User: The target is immunodominant antigen B from Staphylococcus, and the binder is a 76-residue minibinder.

Target sequence: MNKIAKVMLATSMVFGTALGVSITEGSISQNEATATTTQSSFSYYGYTADGGKFVLSQSFYNGLNSGNVTFNGIKVNSQYVAQPSVKIINDQIFQQVHGDKANSVEFDLQEHAVSLEEMRVQFGANFTYQPPIHGEKVSASDGLYEYQVGEGNIIFHMTNGYVKSVTVS

Starting binder: DFNLLYLHFEFGKKLVKRYKKNKKKAELAYLLFTLLYQAFVKIYQENPEELGLTDDDVEEIFSKMYDKVVKEVDAQ

Predicted starting complex, target first:
Amino acid sequence: MNKIAKVMLATSMVFGTALGVSITEGSISQNEATATTTQSSFSYYGYTADGGKFVLSQSFYNGLNSGNVTFNGIKVNSQYVAQPSVKIINDQIFQQVHGDKANSVEFDLQEHAVSLEEMRVQFGANFTYQPPIHGEKVSASDGLYEYQVGEGNIIFHMTNGYVKSVTVS
Amino acid sequence: DFNLLYLHFEFGKKLVKRYKKNKKKAELAYLLFTLLYQAFVKIYQENPEELGLTDDDVEEIFSKMYDKVVKEVDAQ
Repeated sequence: MNKIAKVMLATSMVFGTALGVSITEGSISQNEATATTTQSSFSYYGYTADGGKFVLSQSFYNGLNSGNVTFNGIKVNSQYVAQPSVKIINDQIFQQVHGDKANSVEFDLQEHAVSLEEMRVQFGANFTYQPPIHGEKVSASDGLYEYQVGEGNIIFHMTNGYVKSVTVS
Repeated sequence: DFNLLYLHFEFGKKLVKRYKKNKKKAELAYLLFTLLYQAFVKIYQENPEELGLTDDDVEEIFSKMYDKVVKEVDAQ
């Protein structure tokens, strides 16, 4: 029995569910029950692939720590009500989007804008590392670096000593 | 399962790039791939030793999930 074919059959069954289901949204939205009365917040507007230094700023760190980050008008927090929806605004990919809220956002940074060392200086040494799968590595430090920052979470995708992309949730 | 998140990023970006000219297809492709990814992760985590999948097998599965998403989105 072909194990790959069996797995593909099982996973592909979600297509029938996802494509054939008429989604009726309930009228009840999740209140921001986890919102705190903090002054820390962070908002970013525009494109990220032609920059990226903002991820090293203290204001971004504080906003992430408080769970109060917004990208192009979309509030991002993993505790918001999740929906099976994706939105792309500028060069940012938002996942589990409901209205002006999403559970996560993923975006690229400008090449060489943020180094591994700069990341370590701002976010520290308490990351969880995941190496890339066995393919070619450009550098021994290639892979994913995940930080839990208070209420927020950030993953840095590291390539050749520099951040290629970021996921915030 | 640490390799799975990396593969999700790599293939997800390939889909967005493939549908760069059609934002709605890019969004649908990324969503469908994420749903397949989540289904695979659940199967993989529940029966890792029983499945006996190598890293190469996992890469092949992700490539086939990518191809399935492309076929579906192109049919829309």

What site does the binder cover?

Model: Its three helices meet a largely hydrophobic helix near the target's N-terminus, a strand surface that includes Val86, Glu106 and Leu144, and the loop around Ile133. All structures and outcomes here are computed predictions, unverified by measurement. Each mutant is compared with the parent sequence, meaning the best design so far.

User: Any binding penalty from L31K?

Model: Yes, a penalty is predicted. Leu31, in the binder's second helix, rests against target Pro84 and Val86. Lysine keeps both contacts and adds a hydrogen bond to the Pro84 backbone, but that probably fails to repay the cost of placing a charge on a nonpolar patch.

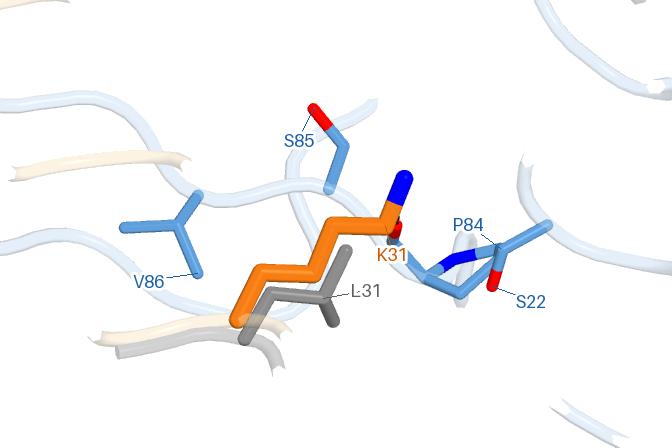
L31K beside target Pro84, Ser85 and Val86, with the old side chain gray, the new one orange and target residues blue. The close-ups each come from a single predicted structure, whose polar contacts are dashed; the discussion ignores those that don't recur across predictions.

User: Might the L31M mutant be expected to bind more poorly?

Model: No; predicted binding is similar. Methionine preserves the contacts with target Pro84 and Val86 and also reaches Ile23 and Ser85. A flexible hydrophobic chain seems an adequate replacement, but with no advantage, Leu31 stays.

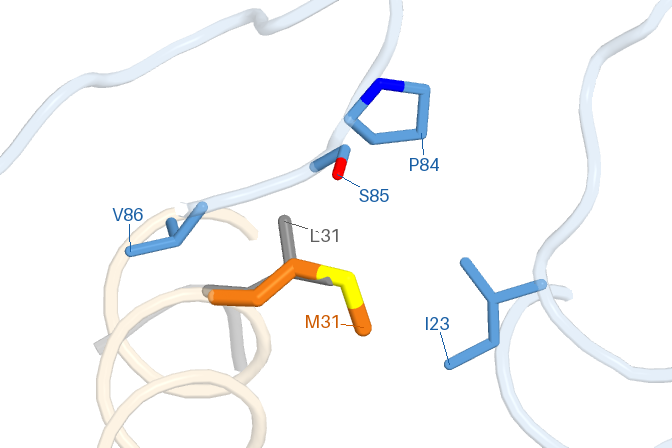
L31M with target Ile23, Pro84, Ser85 and Val86.

User: True or false: the mutant with L35Q and E72W binds less tightly than the parent sequence.

Model: False; modelled binding is roughly equal. In the second helix, binder residue 35 trades target Ala18 for Phe15. In the third, Glu72 touches target Phe15 and Leu19, whereas tryptophan finds no lasting partner. Binder Ala39 and Ile43 gain contacts along the target helix, perhaps offsetting the losses. Neither substitution is kept.

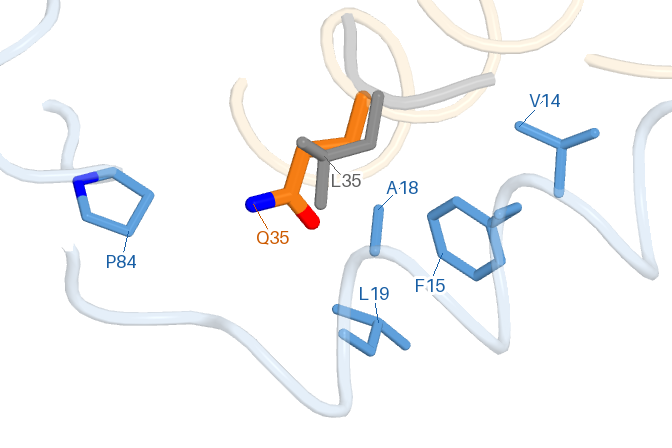
L35Q near target Val14, Phe15, Ala18 and Leu19.

User: What is the expected binding outcome of Y6F with L36A?

Model: Probably diminished binding. Tyr6, in the binder's first helix, lies against target Pro132, Leu144 and His157, and phenylalanine loses Pro132. Shortening binder Leu36 to alanine gives up target Thr11, Val14 and Phe15. Reduced packing is a plausible cause, though the two effects cannot be separated.

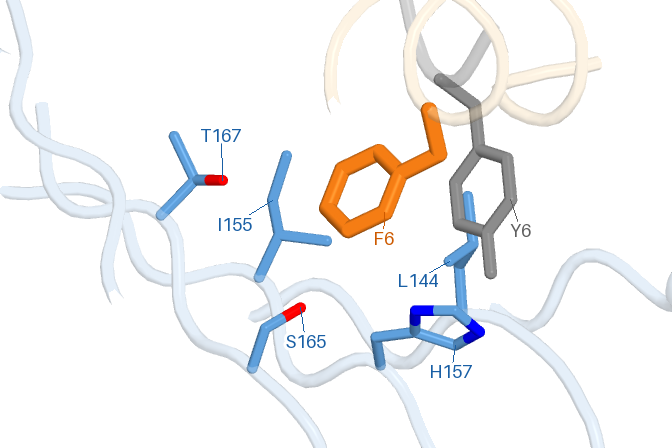
Y6F near target Leu144 and His157, with the old binder overlaid on the new pose.

User: Would the D55E mutant bind better or worse than the parent sequence?

Model: Better, by prediction, so it becomes the parent sequence. Both side chains, early in the binder's third helix, touch target Ile133, so the direct contact doesn't explain the gain. Small shifts elsewhere may: binder Asn3 gains a hydrogen bond to the target's Gln130 backbone, and binder Leu35 and Ala39 pick up target Phe15 and Val14, respectively, although other contacts with that helix disappear.

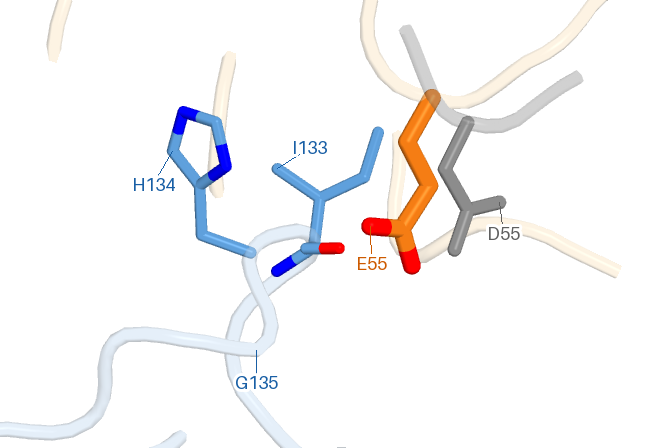
D55E beside target Ile133, His134 and Gly135.

User: Any binding penalty from K24R with E55Q?

Model: Yes, a penalty is expected. Binder residue 24 has no persistent target contact as lysine or arginine. Gln55 shifts from target Ile133 to His134, while binder Phe2 loses target Ile133 and binder Asn3 stops leaning on target Gln130. That suggests a loosened hold around the loop, without isolating E55Q as the cause.

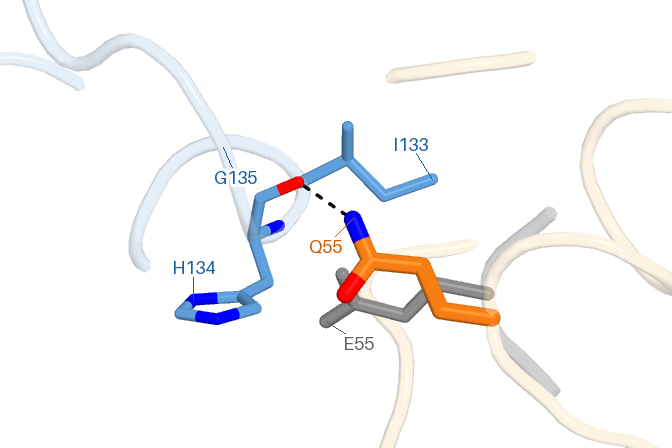
E55Q with target Ile133, His134 and Gly135.

User: Might the M65K mutant be expected to bind more poorly?

Model: Yes, poorer binding is expected. Met65, in the binder's third helix, sits against target Met8. Lysine retains that contact and hydrogen-bonds to target Thr11, but partly burying its charge likely costs more than the bond returns. Binder Asn3 also loses its bond to target Gln130.

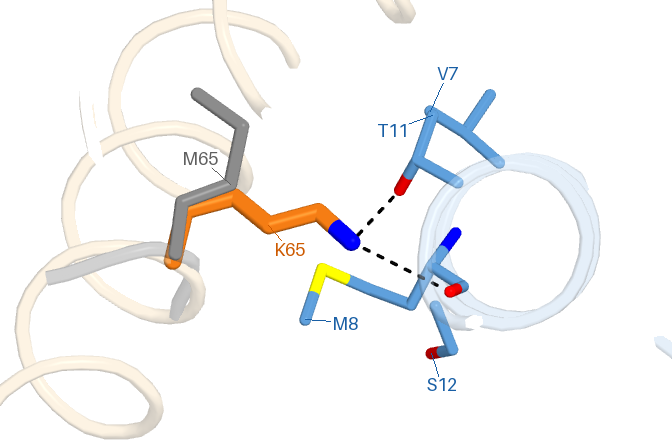
M65K facing target Val7, Met8, Thr11 and Ser12.

User: True or false: combining Y30R and E60M weakens binding.

Model: False; computed binding is roughly equal. Binder Tyr30 touches target Val86, Ile93 and Gln95 and hydrogen-bonds to Glu106. Arginine keeps Val86 and forms a salt bridge with Glu106, possibly compensating for lost packing and for the broken bridge between binder Lys13 and target Asp108. Binder residue 60 meets target Ile4 either way. The parent sequence stands.

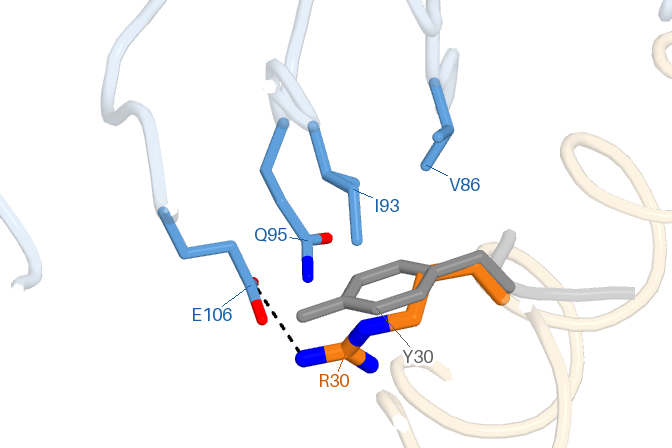
Y30R among target Val86, Ile93, Gln95 and Glu106.

User: What is the expected binding outcome of Y6W with P48K?

Model: Improved binding is predicted, and both substitutions join the parent sequence. Binder Trp6 keeps tyrosine's contacts with target Pro132, Leu144 and His157 and adds Gly143, suggesting that the larger ring fills this spot more fully. Binder residue 48 has no stable target contact before or after, but an indirect contribution remains possible. Binder Leu51 also gains target Val7, and binder Glu55 hydrogen-bonds to target His134.

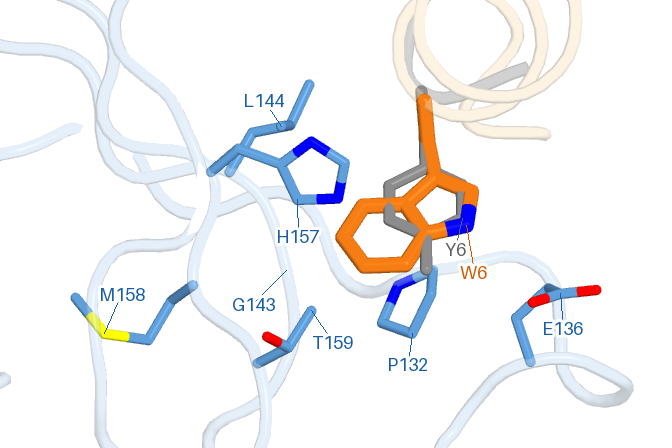
Y6W among target Pro132, Gly143, Leu144 and His157.

User: Would the mutant with E27K and L36M bind better or worse?

Model: Far worse, according to the prediction. Binder Glu27 lies along target Val86, Lys87 and Ile88 and hydrogen-bonds to the Ile88 backbone. Lysine loses that bond, pairing instead with target Glu25 and the Asn90 backbone. Binder Met36 keeps target Phe15 and adds Thr11 and Ser12. Binder Tyr30 and Leu31 lose contacts along target residues 84 to 86, so the substitutions together appear to unseat the second helix.

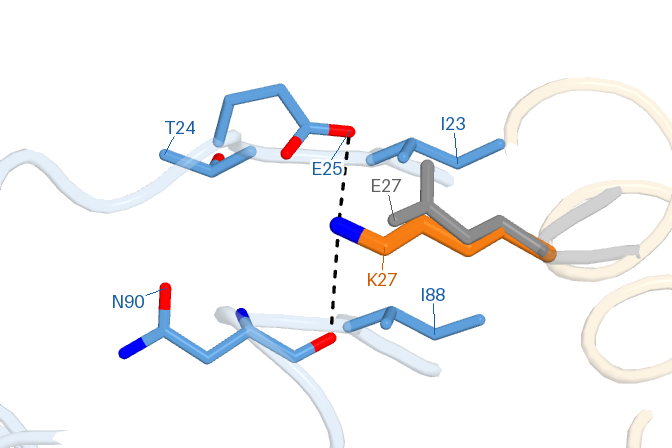
E27K near target Glu25, Ile88 and Asn90, with the old binder overlaid on the new pose.

User: Any binding penalty from K13L with L32F?

Model: Yes, a large predicted penalty. Lys13, in the binder's first helix, forms a salt bridge with target Asp108, whereas leucine only grazes Asp108 and Ile93. Binder Phe32 keeps leucine's contact with target Phe15 and adds Leu19. Leaving the aspartate without its partner is a plausible cause, but the bulkier ring may contribute.

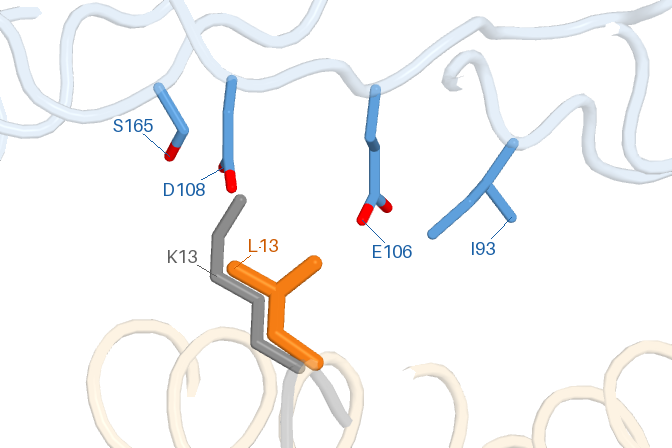
K13L near target Ile93, Glu106, Asp108 and Ser165.

User: Might A39E with I43V be expected to weaken binding?

Model: No; modelled binding is similar. Binder Ala39 touches target Thr11, Val14 and Phe15, and glutamate retains only Thr11. Binder Ile43 meets target Ala10 and Val14, while the shorter valine just brushes Ala10 and Thr11. Binder Leu35 and Leu36 take over the contact with Val14, which may cushion the change. Neither substitution is adopted.

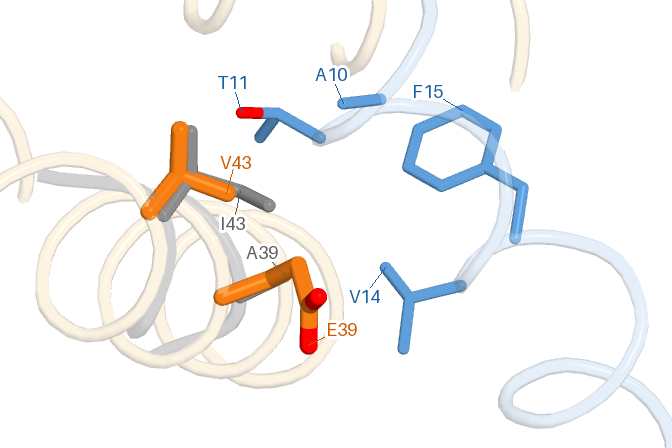
A39E and I43V along target Ala10, Thr11, Val14 and Phe15.

User: True or false: the mutant with F9E and E55D binds less tightly than the parent sequence.

Model: True, it is predicted to bind less tightly. Binder Phe9 rests on target Glu106 and Leu144. Glutamate gains hydrogen bonds to target His157 and Ser165, but loses Leu144 and brings a negative charge close to Glu106. Binder Asp55 still touches target Ile133 and His134 but drops the hydrogen bond to His134. Repulsion and shorter reach could both matter.

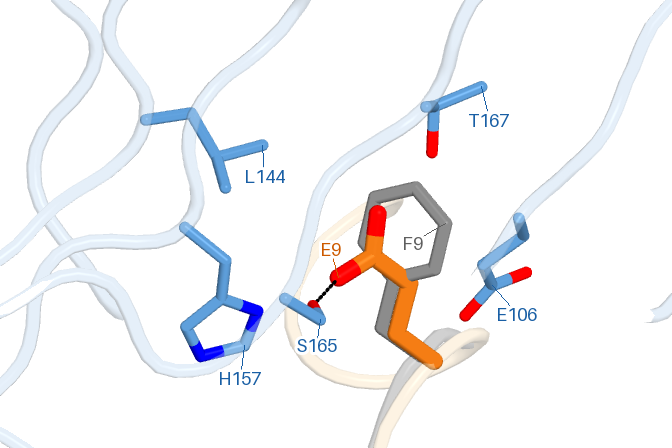
F9E among target Glu106, Leu144, His157 and Ser165.

User: What is the expected binding outcome of K23T with E55I?

Model: Binding is expected to be about unchanged, so the parent sequence stays. Binder Lys23 hydrogen-bonds to the target's Ile88 backbone, while threonine scarcely reaches that residue. Binder Ile55 loses the bond to target His134 but still nestles against it and Ile133. Apparently neither bond is essential, perhaps because nonpolar packing compensates.

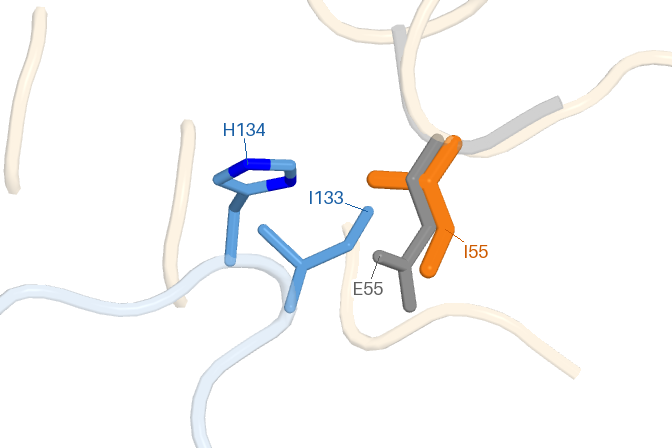
E55I against target Ile133 and His134.

User: Would the mutant with L31F and E55K bind better or worse?

Model: Worse than the parent sequence, as modelled. Binder Phe31 touches target Pro84, Ser85 and Val86 just as leucine does, but nearby binder Leu35 loses target Phe15 and Pro84. Binder Lys55 gives up target His134 and hydrogen-bonds to the Ile133 backbone. The rigid ring may disturb its neighbors, or the positive charge may suit the loop poorly.

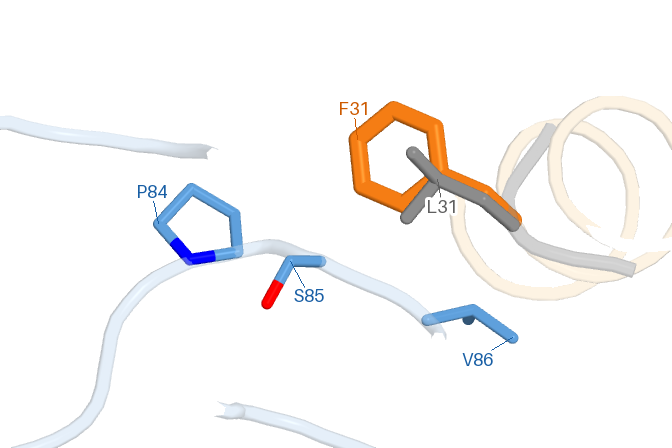
L31F beside target Pro84, Ser85 and Val86.

User: Which design is best overall?

Model: The one carrying Y6W, P48K and D55E. It is predicted to bind far better than the starting binder, and its interface is modelled with confidence.

Final binder: DFNLLWLHFEFGKKLVKRYKKNKKKAELAYLLFTLLYQAFVKIYQENKEELGLTEDDVEEIFSKMYDKVVKEVDAQ

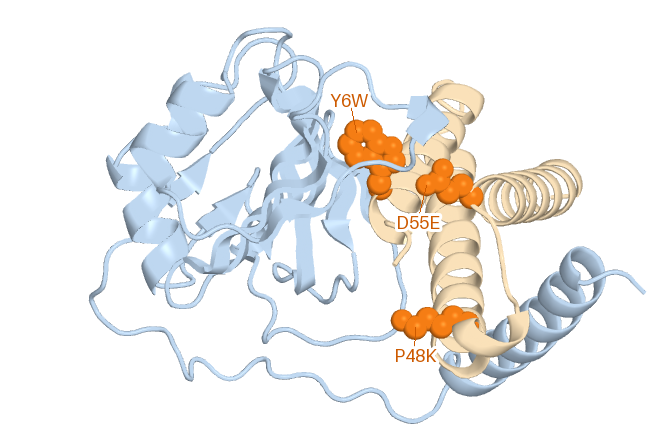
The final complex, with the target pale blue, the binder pale orange and the side chains from Y6W, P48K and D55E as orange spheres.

User: What does this target want from a binder?

Model: The predictions favor broad hydrophobic contact supported by well-placed polar pairs. On the binder's first helix, that means aromatic Trp6 and Phe9 over target Leu144, and positive Lys13 opposite target Asp108. On the second, it means Glu27 at the target's Ile88 backbone, tyrosine or possibly arginine at position 30 toward target Glu106, and leucine or methionine at 31. Nonpolar binder residues, including Leu32, Leu36 and Met65, cover the target's N-terminal helix. At binder position 55, glutamate is favored over aspartate, though isoleucine is tolerated alongside K23T. Binder positions 35, 39, 43 and 72 appear more forgiving.

The predictions disfavor lysine at binder positions 31 and 65, even though it adds a hydrogen bond. Less certainly, since these substitutions come in pairs, they also argue against an acid at 9, losing the charge at 13, reversing it at 27, shrinking 36, and glutamine or lysine at 55.